The target was the quinol monooxygenase YgiN from Desulfocapsaceae. Its site was a mostly helical surface with adjoining strands, and the binder was a nanobody.

Target sequence: MTENNASEHTTAITVLWEYIVRDGYLDQFLQAYASDGTWAELFRKHPGYLKTELIRDSSNPNRFITIDHWVSLPAYSTMKHLSRNEYKSMDEHCEKFTVDENYIGVFAQLTDRQQP

Starting nanobody: QVQLQESGGGLVQAGGSLRLSCAASGSNFRYLTMGWYRQAPGKLRELVAAIMAFDVTDYADSVKGRFTISRDNAKNTVYLQMNSLKAEDTAVYYCNARDILGPGGEEYWGQGTQVTVSS

Here is the predicted structure of the unmutated complex.
């Protein structure tokens, strides 16, 4: 091991969730989950948040994926710890907007091995 | 599934020291946020200290400078070194784990270990 290598914990990450939106709740869902929504406002308070993307399935208009971008896993972990109570409260509030909420995972940005 | 087992509690005189240990079984220990919470009779459970997967720490103001949280990933164990103990530190201490790679609701608790500080 060398101390000069970039630490794996400094690699940018994304967190992905899938949602099936409940009929009649699209506007409330968008207010919470869009790139400028209530979740993004919470995350923006914490160092290392980059952005949220909300994407819609072309084949199923009630299916959405959020993609939350963070500078590193430690930044994301720190937000989860420090905001744990507010996060839980928002999550409970938002459950009524969806019929399914499926966690996809945390993904690390791959290092570009072709560029010096 | 994460299972947590605390040890190291007991009776100690004010000004003394104790070291609590919490052994975690299961996978992903290096990606757990590990923490110690405490609850005194008639009071709400409160955070004492937490250590994130990459050794970022958080301490309650009441224990800063006296308590140190640390982890040993090879032993799947988190420690709380408690120095300069005071009567108000008397409580049941609970180990807590939260998996940062899983859904945000996955949280695990130990059974608790009693710490009693006598004057």
């Amino acid at each position: 091991m060398t101390e000069n290598n970039a630490s794996e914990h400094t690699t940018a990450i994304t967190v992905l969730w899938e949602y099936i939106v409940r009929d009649g709740y699209l506007d409330q869902f968008l207010q919470a989950y869009a790139s400028d929504g209530t979740w993004a406002e919470l995350f923006r308070k914490h160092p290392g948040y980059l952005k949220t993307e909300l994407i819609r399935d072309s084949s199923n208009p009630n299916r959405f994926i959020t993609i939350d971008h963070w500078v590193s896993l430690p930044a994301y972990s720190t937000m989860k710890h420090l905001s744990r109570n507010e996060y839980k409260s928002m999550d409970e509030h938002c459950e009524k907007f969806t019929v399914d909420e499926n966690y996809i995972g945390v993904f690390a940005q791959l290092t570009d091995r072709q560029q010096p | 599934q994460v299972q947590l087992q605390e040890s190291g509690g007991g009776l100690v005189q004010a000004g003394g020291s104790l070291r609590l240990s919490c052994a975690a079984s299961g996978s992903n220990f290096r990606y757990l946020t590990m923490g110690w919470y405490r609850q005194a009779p008639g009071k709400l459970r409160e955070l004492v200290a937490a250590i994130m997967a990459f050794d970022v720490t958080d301490y309650a103001d009441s224990v800063k400078g006296r308590f140190t949280i640390s982890r040993d990933n090879a032993k799947n164990t988190v420690y709380l070194q408690m120095n300069s103990l005071k009567a108000e530190d008397t409580a049941v201490y609970y180990c807590n784990a939260r998996d940062i790679l899983g859904p945000g609701g996955e949280e695990y608790w130990g059974q608790g270990t009693q710490v009693t500080v006598s004057s």

Numbering runs sequentially along each chain and follows no antibody scheme. Initially, the nanobody's CDR loops lay against target L73, P74, S77 and H81, with CDR3 reaching strand residues Y103 and V106. All structures and binding changes here were computed, and none was measured. Each mutant was built on and compared with the reference, the best design so far, beginning with the starting nanobody.

## Mutant 1: Y31V/F54L/D58N

Binder Y31 rested on target L73, F54 covered target H9, L73 and P74, and D58 hydrogen-bonded to target H81. Changing all three was predicted to be very damaging. No reliable pose emerged, so lost aromatic packing is only a possible explanation.

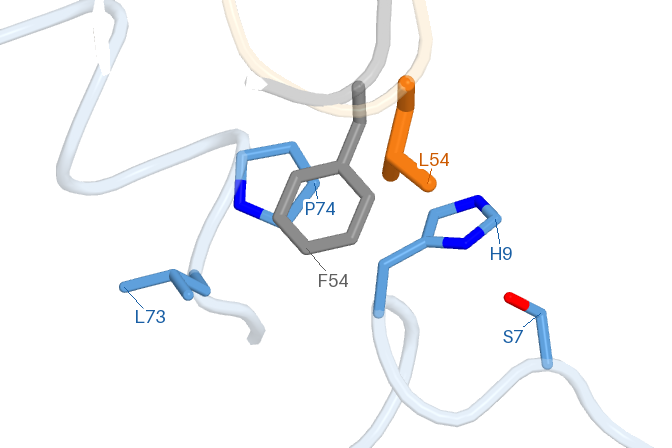
F54L is overlaid on the earlier pose near target H9, L73 and P74, with the old side chain gray, the new one orange and target residues blue. These views use one predicted model apiece and draw its polar contacts as dashes; the text goes by what most predictions agree on, which may be fewer bonds.

## Mutant 2: A50Q/G104L

Binder A50 only grazed target H81, as G104 did target W17 and K80. The mutant was predicted to bind far worse and could not be placed with confidence. Either larger side chain may have crowded the interface.

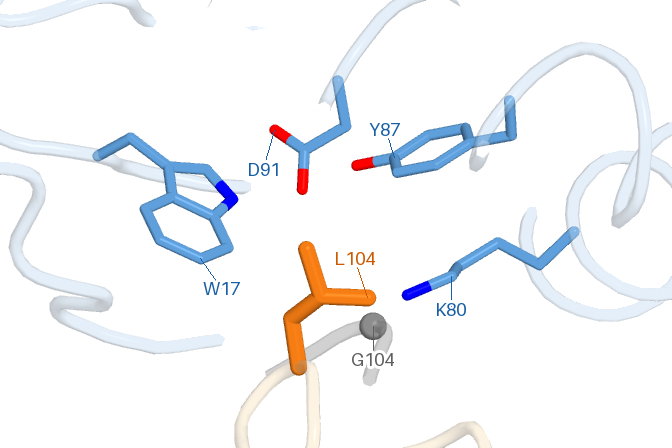
G104L is shown with target W17, K80, Y87 and D91.

## Mutant 3: Y31L/M52D/R98E

Binder Y31 touched target L73, M52 lay against target S77 and H81, and R98 met target R84. The prediction was for worse binding. L31 had no stable partner, D52 hydrogen-bonded to target S77, and E98 merely brushed target K80. New polar contacts, including a salt bridge from binder D58 to target R84, apparently did not repay the lost packing.

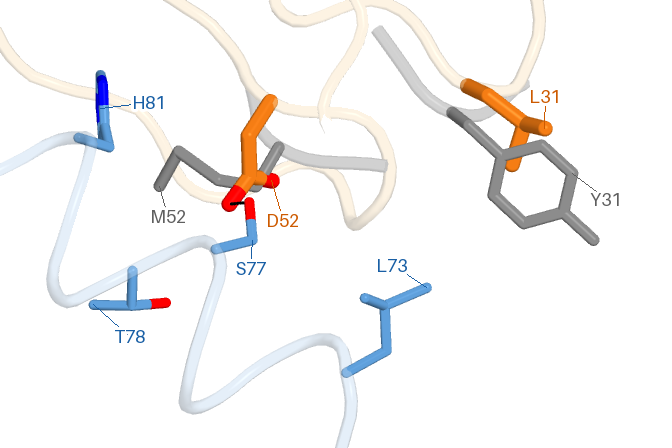
M52D and Y31L appear beside target L73, S77, T78 and H81.

## Mutant 4: I100V/G104P

In CDR3, I100 sat against target L73 and S77, while G104 hardly reached target W17 and K80. This pair was predicted to be advantageous and became the reference. V100 kept that packing and added a backbone hydrogen bond to target K80, while P104 met target W17, Y87 and Y103. Proline may have stiffened the loop while offering these aromatics a nonpolar ring, though neither change was tested alone.

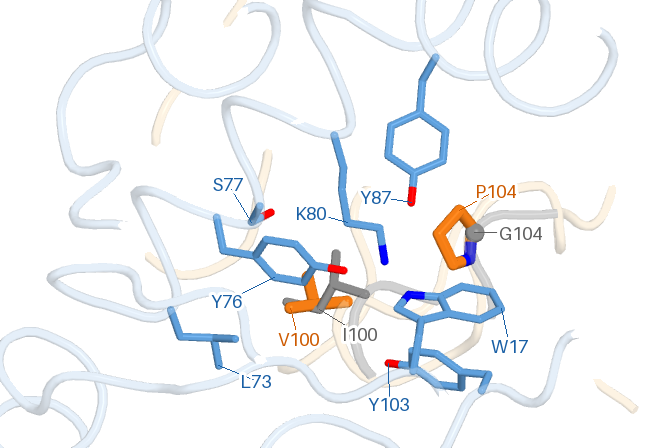
I100V and G104P are drawn with target W17, L73, S77, K80, Y87 and Y103.

## Mutant 5: R98S/G102D/P104L

Binder R98 lay near the like-charged target R84, the G102 backbone bonded to target K80 and Y103, and P104 touched the target's aromatic patch. Predicted binding fell sharply. None of the new residues held a contact, suggesting that disturbing the loop outweighed any relief of charge repulsion.

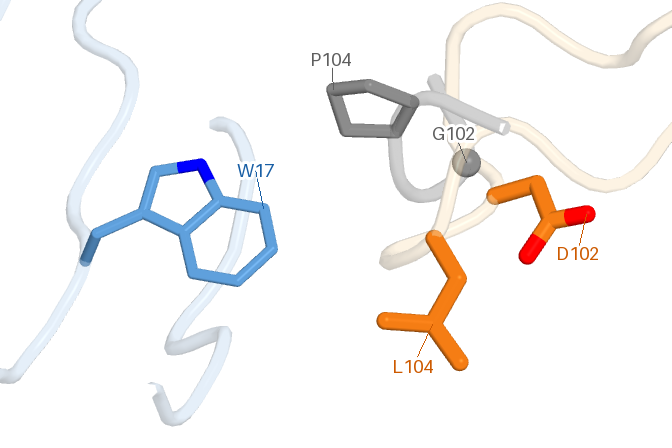
P104L and G102D are shown with target W17, the old binder overlaid on the new pose.

## Mutant 6: P103Y/P104L

Both binder prolines touched target Y103, and P104 also met target W17 and Y87. Replacing them was predicted to be damaging. The new tyrosine lay against target W17 and Y103, and L104 against target K80 and Y87. Since both still found partners, the cost may have been loop rigidity.

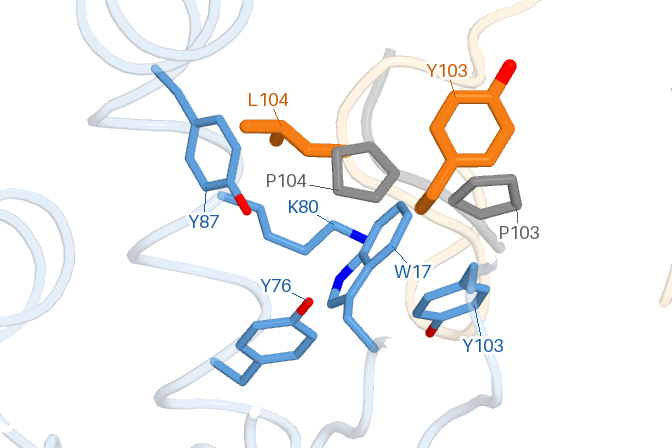
P104L and P103Y appear with target W17, K80, Y87 and Y103.

## Mutant 7: M52Y/R98Y/G102F

Binder M52 contacted target T78 and H81, R98 neighboured target R84, and G102 bonded through its backbone to target K80 and Y103. With aromatics at all three positions, the nanobody was predicted to bind much worse. It had no convincing pose, perhaps because the rings lacked room.

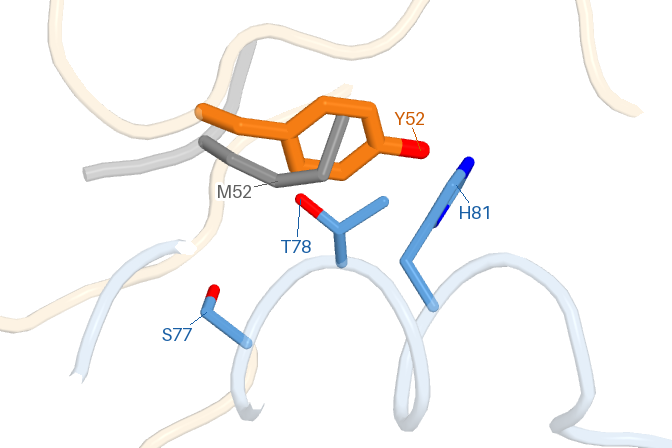
M52Y is overlaid on the earlier pose beside target S77, T78 and H81.

## Mutant 8: R98Q/D99Q/V100Y

Binder R98 sat near target R84, D99 skimmed target K80, and V100 engaged target L73, S77 and K80. These changes were predicted to be severely damaging. Neither glutamine found a lasting partner, and Y100 kept the packing but lost the backbone bond to target K80. Its bulk may have displaced the loop.

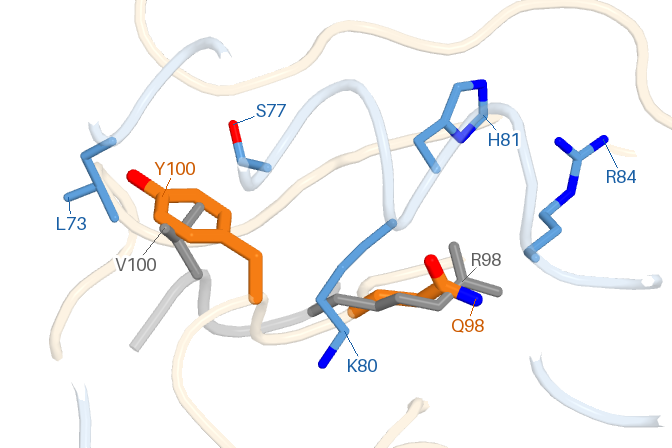
V100Y and R98Q are shown with target L73, S77, K80 and R84.

## Mutant 9: R30W/L101V

Binder R30 hydrogen-bonded to target N5 and formed a salt bridge with target E8, while L101 spanned target L73 and V106. Much worse binding was predicted. W30 only brushed target M1, and V101 no longer reached target V106. Either the lost polar contacts or the shorter side chain could have been responsible.

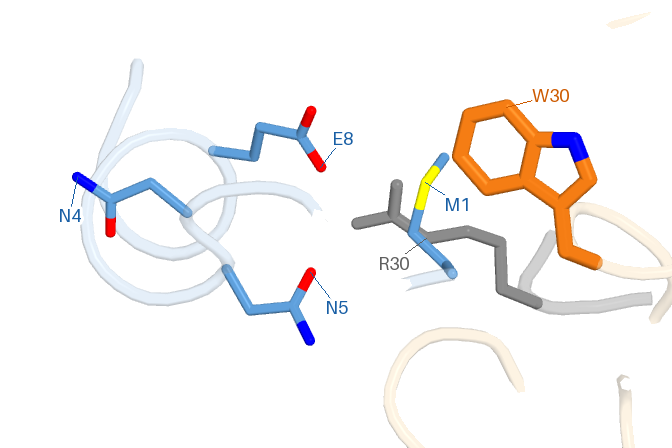
R30W is drawn with target M1, N4, N5 and E8.

## Mutant 10: Y31S/A53F/D99E

Binder Y31 hydrogen-bonded to target E8 and leaned on target L73, while A53 and D99 grazed target S77 and K80, respectively. The combination was predicted to bind far worse. F53 reached target L73 and S77, but S31 held no contact and E99 remained marginal. Binder F54 also left target L73, so the new ring may have competed with its neighbour.

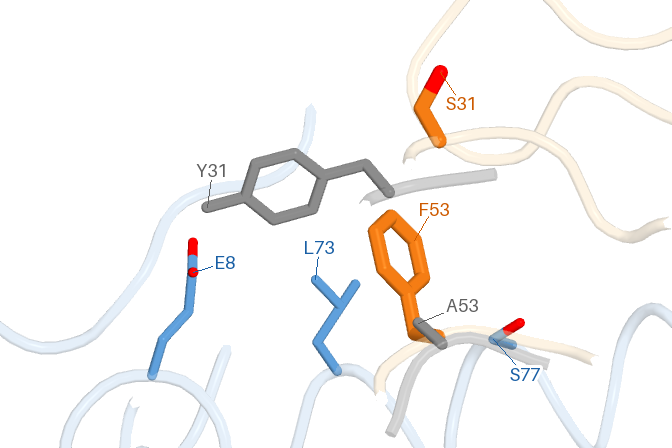
A53F and Y31S appear near target E8, L73 and S77.

## Mutant 11: R30E/A53L/D99P

Binder R30 paired with target N5 and E8, whereas A53 and D99 scarcely met target S77 and K80. The mutant was predicted to bind better, and all three changes were carried forward. E30 had no stable contact, L53 settled on target L73 and P74, and the P99 backbone bonded to target K80. Added hydrophobic packing and a stiffer CDR3 plausibly outweighed the loss of the arginine's contacts.

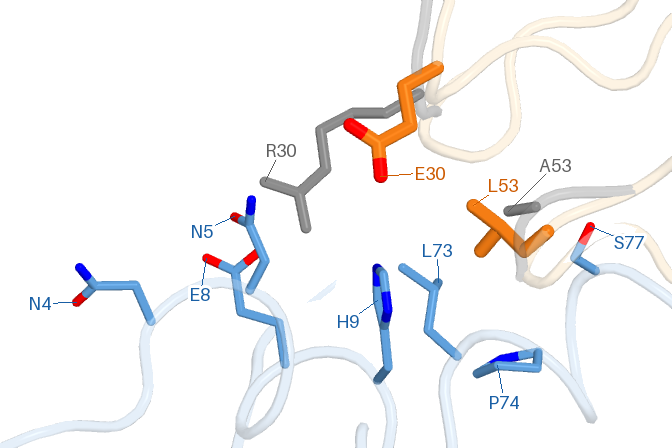
R30E and A53L are shown with target N5, E8, L73, P74 and S77.

## Mutant 12: F54L/D58S/L101I

Binder F54 touched target H9 and P74, D58 engaged target H81, and L101 lay on target L73 and V106 with a backbone bond to target Y103. The changes were predicted to be highly damaging. L54 kept its partners, but S58 retained only the hydrogen bond to target H81, and I101 lost its backbone bond. Isoleucine branches next to the backbone, which may have suited this position poorly.

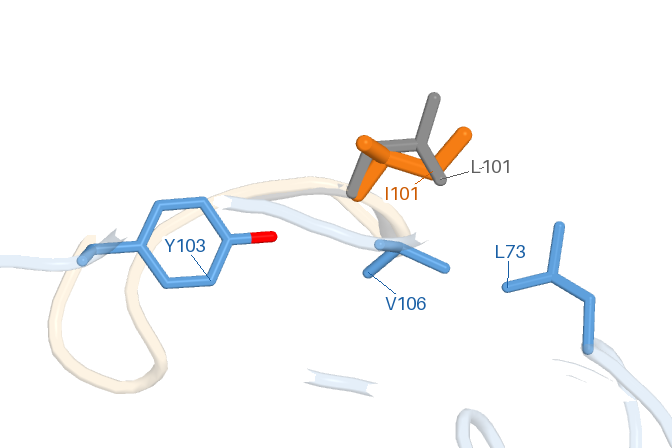
L101I is drawn with target L73, Y103 and V106.

## Mutant 13: M52P/V100I

Binder M52 rested on target T78 and H81, and V100 on target L73 and S77. Binding was predicted to be far worse. P52 contacted target S77 and H81, and I100 kept valine's contacts, but binder L101 lost hold of target L73 and Y103. The damage may therefore have spread through a shift in the loops.

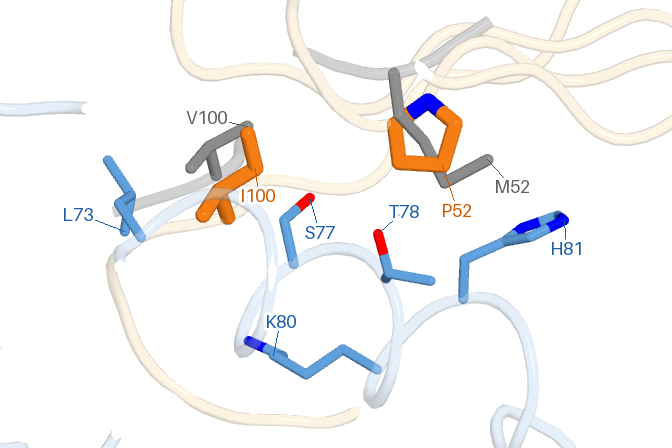
V100I and M52P appear with target L73, S77, T78, K80 and H81.

## Mutant 14: F54S/V56I/G102A

Binder F54 covered target H9 and P74, V56 just reached target T78, and the G102 backbone bonded to target K80. Predicted to be advantageous, this set became the new reference. S54 still touched target P74, I56 remained peripheral, A102 kept the backbone bond, and binder D58 gained contact with target L82. These small differences do not clearly explain the gain.

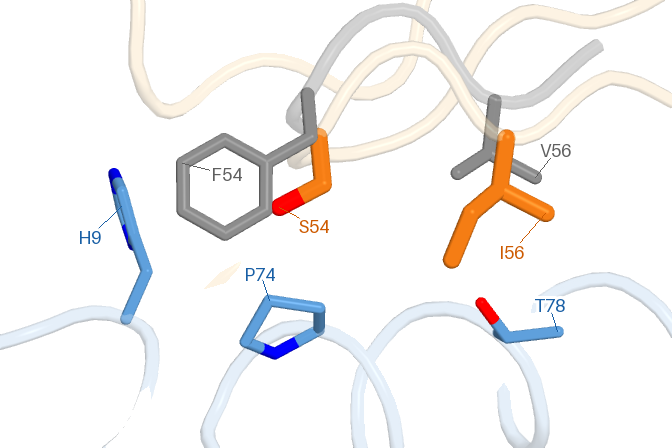
F54S and V56I are shown beside target H9, P74 and T78.

## Mutant 15: Y31W/L101I

Binder Y31 and L101 both touched target L73, and Y31 also hydrogen-bonded to target E8. The pair of changes was predicted to be very damaging. W31 lost that bond, while I101 kept target Y103 and V106 but left L73. Exact shape and hydrogen bonding probably mattered beyond hydrophobicity alone.

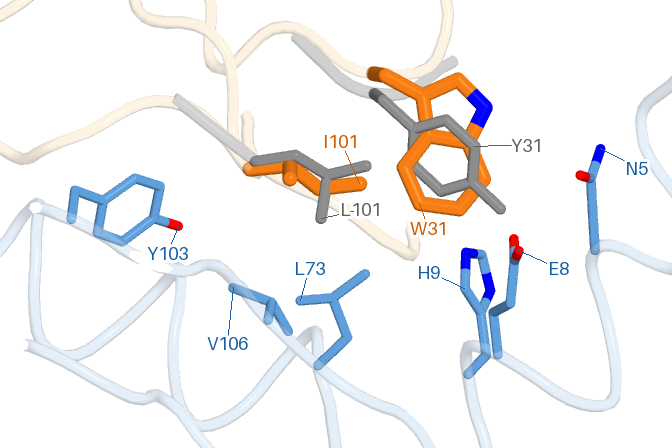
L101I and Y31W are drawn with target E8, L73, Y103 and V106.

## Mutant 16: Y31L/M52D

Binder Y31 bridged target E8 and L73, and M52 lay across target T78 and H81. This mutant was predicted to bind much worse. L31 only skimmed target L73. D52 hydrogen-bonded to target T78 and still touched H81, but binder L47 and A50 lost that histidine. As in mutant 3, a charge may have been unwelcome where methionine had packed, though both mutants also carried Y31L.

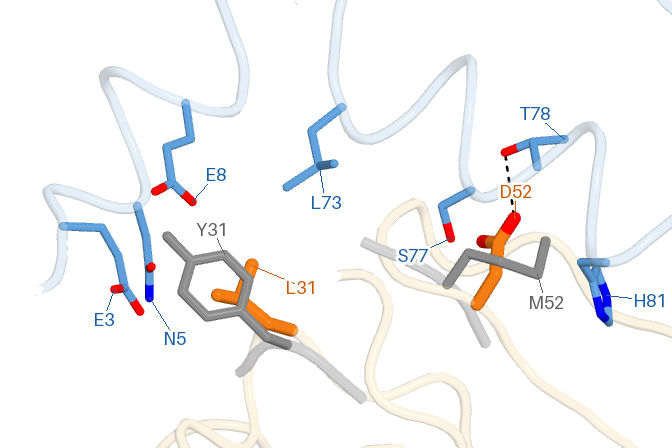
M52D and Y31L appear with target E8, L73, T78 and H81.

## Mutant 17: T33L/L101N/P104Y

Binder T33 lightly touched target S77 and H81, L101 spanned target L73 and V106, and P104 met target W17, K80 and Y87. Worse binding was predicted. L33 gained packing against target K80 and H81, but N101 lost target L73 and Y104 exchanged target W17 for M79. The new contacts seemingly did not replace the hydrophobic ones given up.

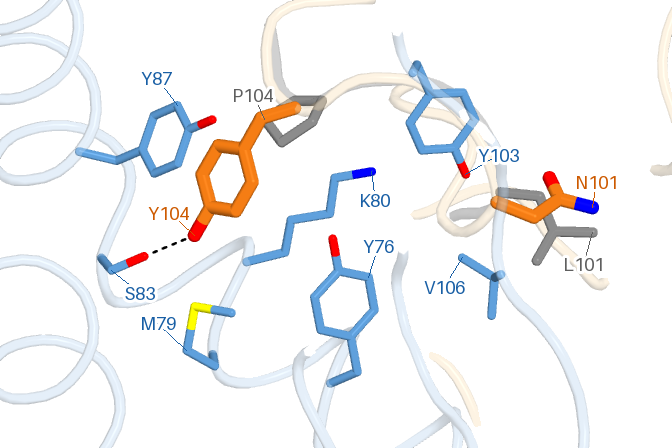
P104Y and L101N are shown with target M79, K80, Y87, Y103 and V106.

## Mutant 18: A102G/P104G

The backbone of binder A102 bonded to target K80, and P104 sat against target W17, K80 and Y87. Restoring both glycines was predicted to be damaging. G102 bonded to target Y103 instead, G104 only grazed target K80, and binder V100 and L101 lost their backbone bonds, consistent with a looser loop.

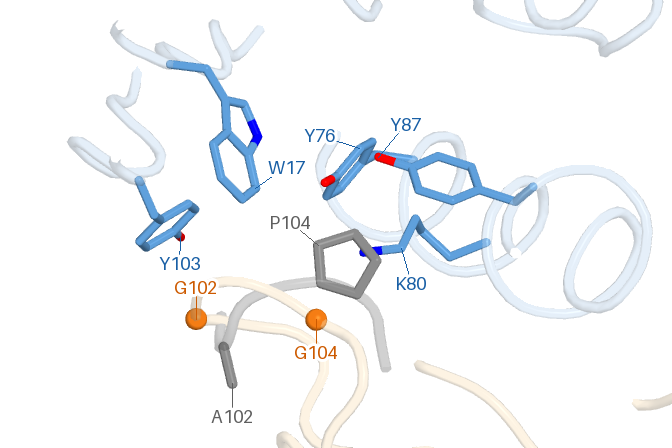
P104G and A102G are drawn with target W17, K80, Y87 and Y103.

## Mutant 19: P99D/P104G

In this reference, binder P99 only brushed target K80, while P104 lay on target W17, K80 and Y87. Without these prolines, the nanobody was predicted to bind far worse. D99 had no stable contact, G104 hardly any, and binder V100 and A102 lost their backbone bonds to target K80. P99 may have helped by shaping the loop despite touching little.

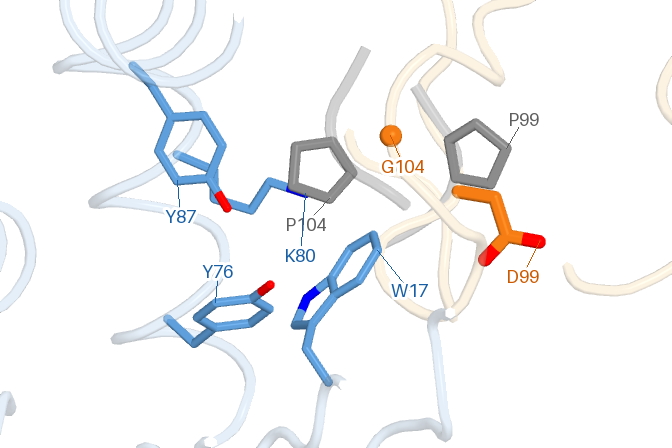
P104G and P99D appear with target W17, Y76, K80 and Y87.

## The final design and what the target favors

Mutant 14 was the best design overall and was predicted to bind far better than the start, with a confidently modelled interface. It carried R30E/A53L/F54S/V56I/D99P/I100V/G102A/G104P.

Final nanobody: QVQLQESGGGLVQAGGSLRLSCAASGSNFEYLTMGWYRQAPGKLRELVAAIMLSDITDYADSVKGRFTISRDNAKNTVYLQMNSLKAEDTAVYYCNARPVLAPPGEEYWGQGTQVTVSS

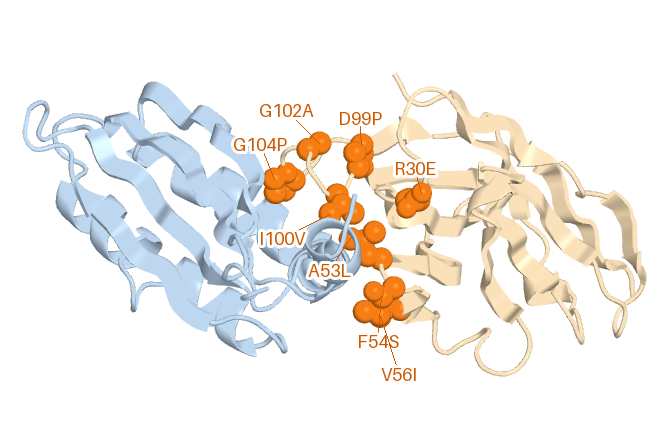
The whole final complex shows the target in pale blue and the binder in pale orange, with side chains that differ from the start as orange spheres.

Because changes always came in groups, preferences at single positions remain inferences. The predictions favored a compact, proline-rich CDR3. Binder V100 covered target L73 and S77, L101 joined target L73 to V106, P103 met target Y103, and P104 sat against target W17, K80 and Y87. Backbone hydrogen bonds from this loop to target K80 and Y103 appeared to secure it.

Elsewhere, they favored tyrosine at binder position 31 for target E8 and L73, leucine at 53 for target H9, L73 and P74, and a flexible, nonpolar methionine at 52 for target T78 and H81. Binder L47, A50 and the hydrogen-bonding D58 also surrounded that histidine, and framework Y37 bonded to target R84. Neither arginine at binder position 30 nor an aromatic at 54 was essential.

The predictions disfavored binder combinations that replaced Y31, L101 or P104, put a charge or ring at 52, or added bulk beyond valine at 100 or alanine at 102. Extra contacts were generally a poor trade when they disturbed the packing on target L73 and H81 or the backbone bonds of CDR3.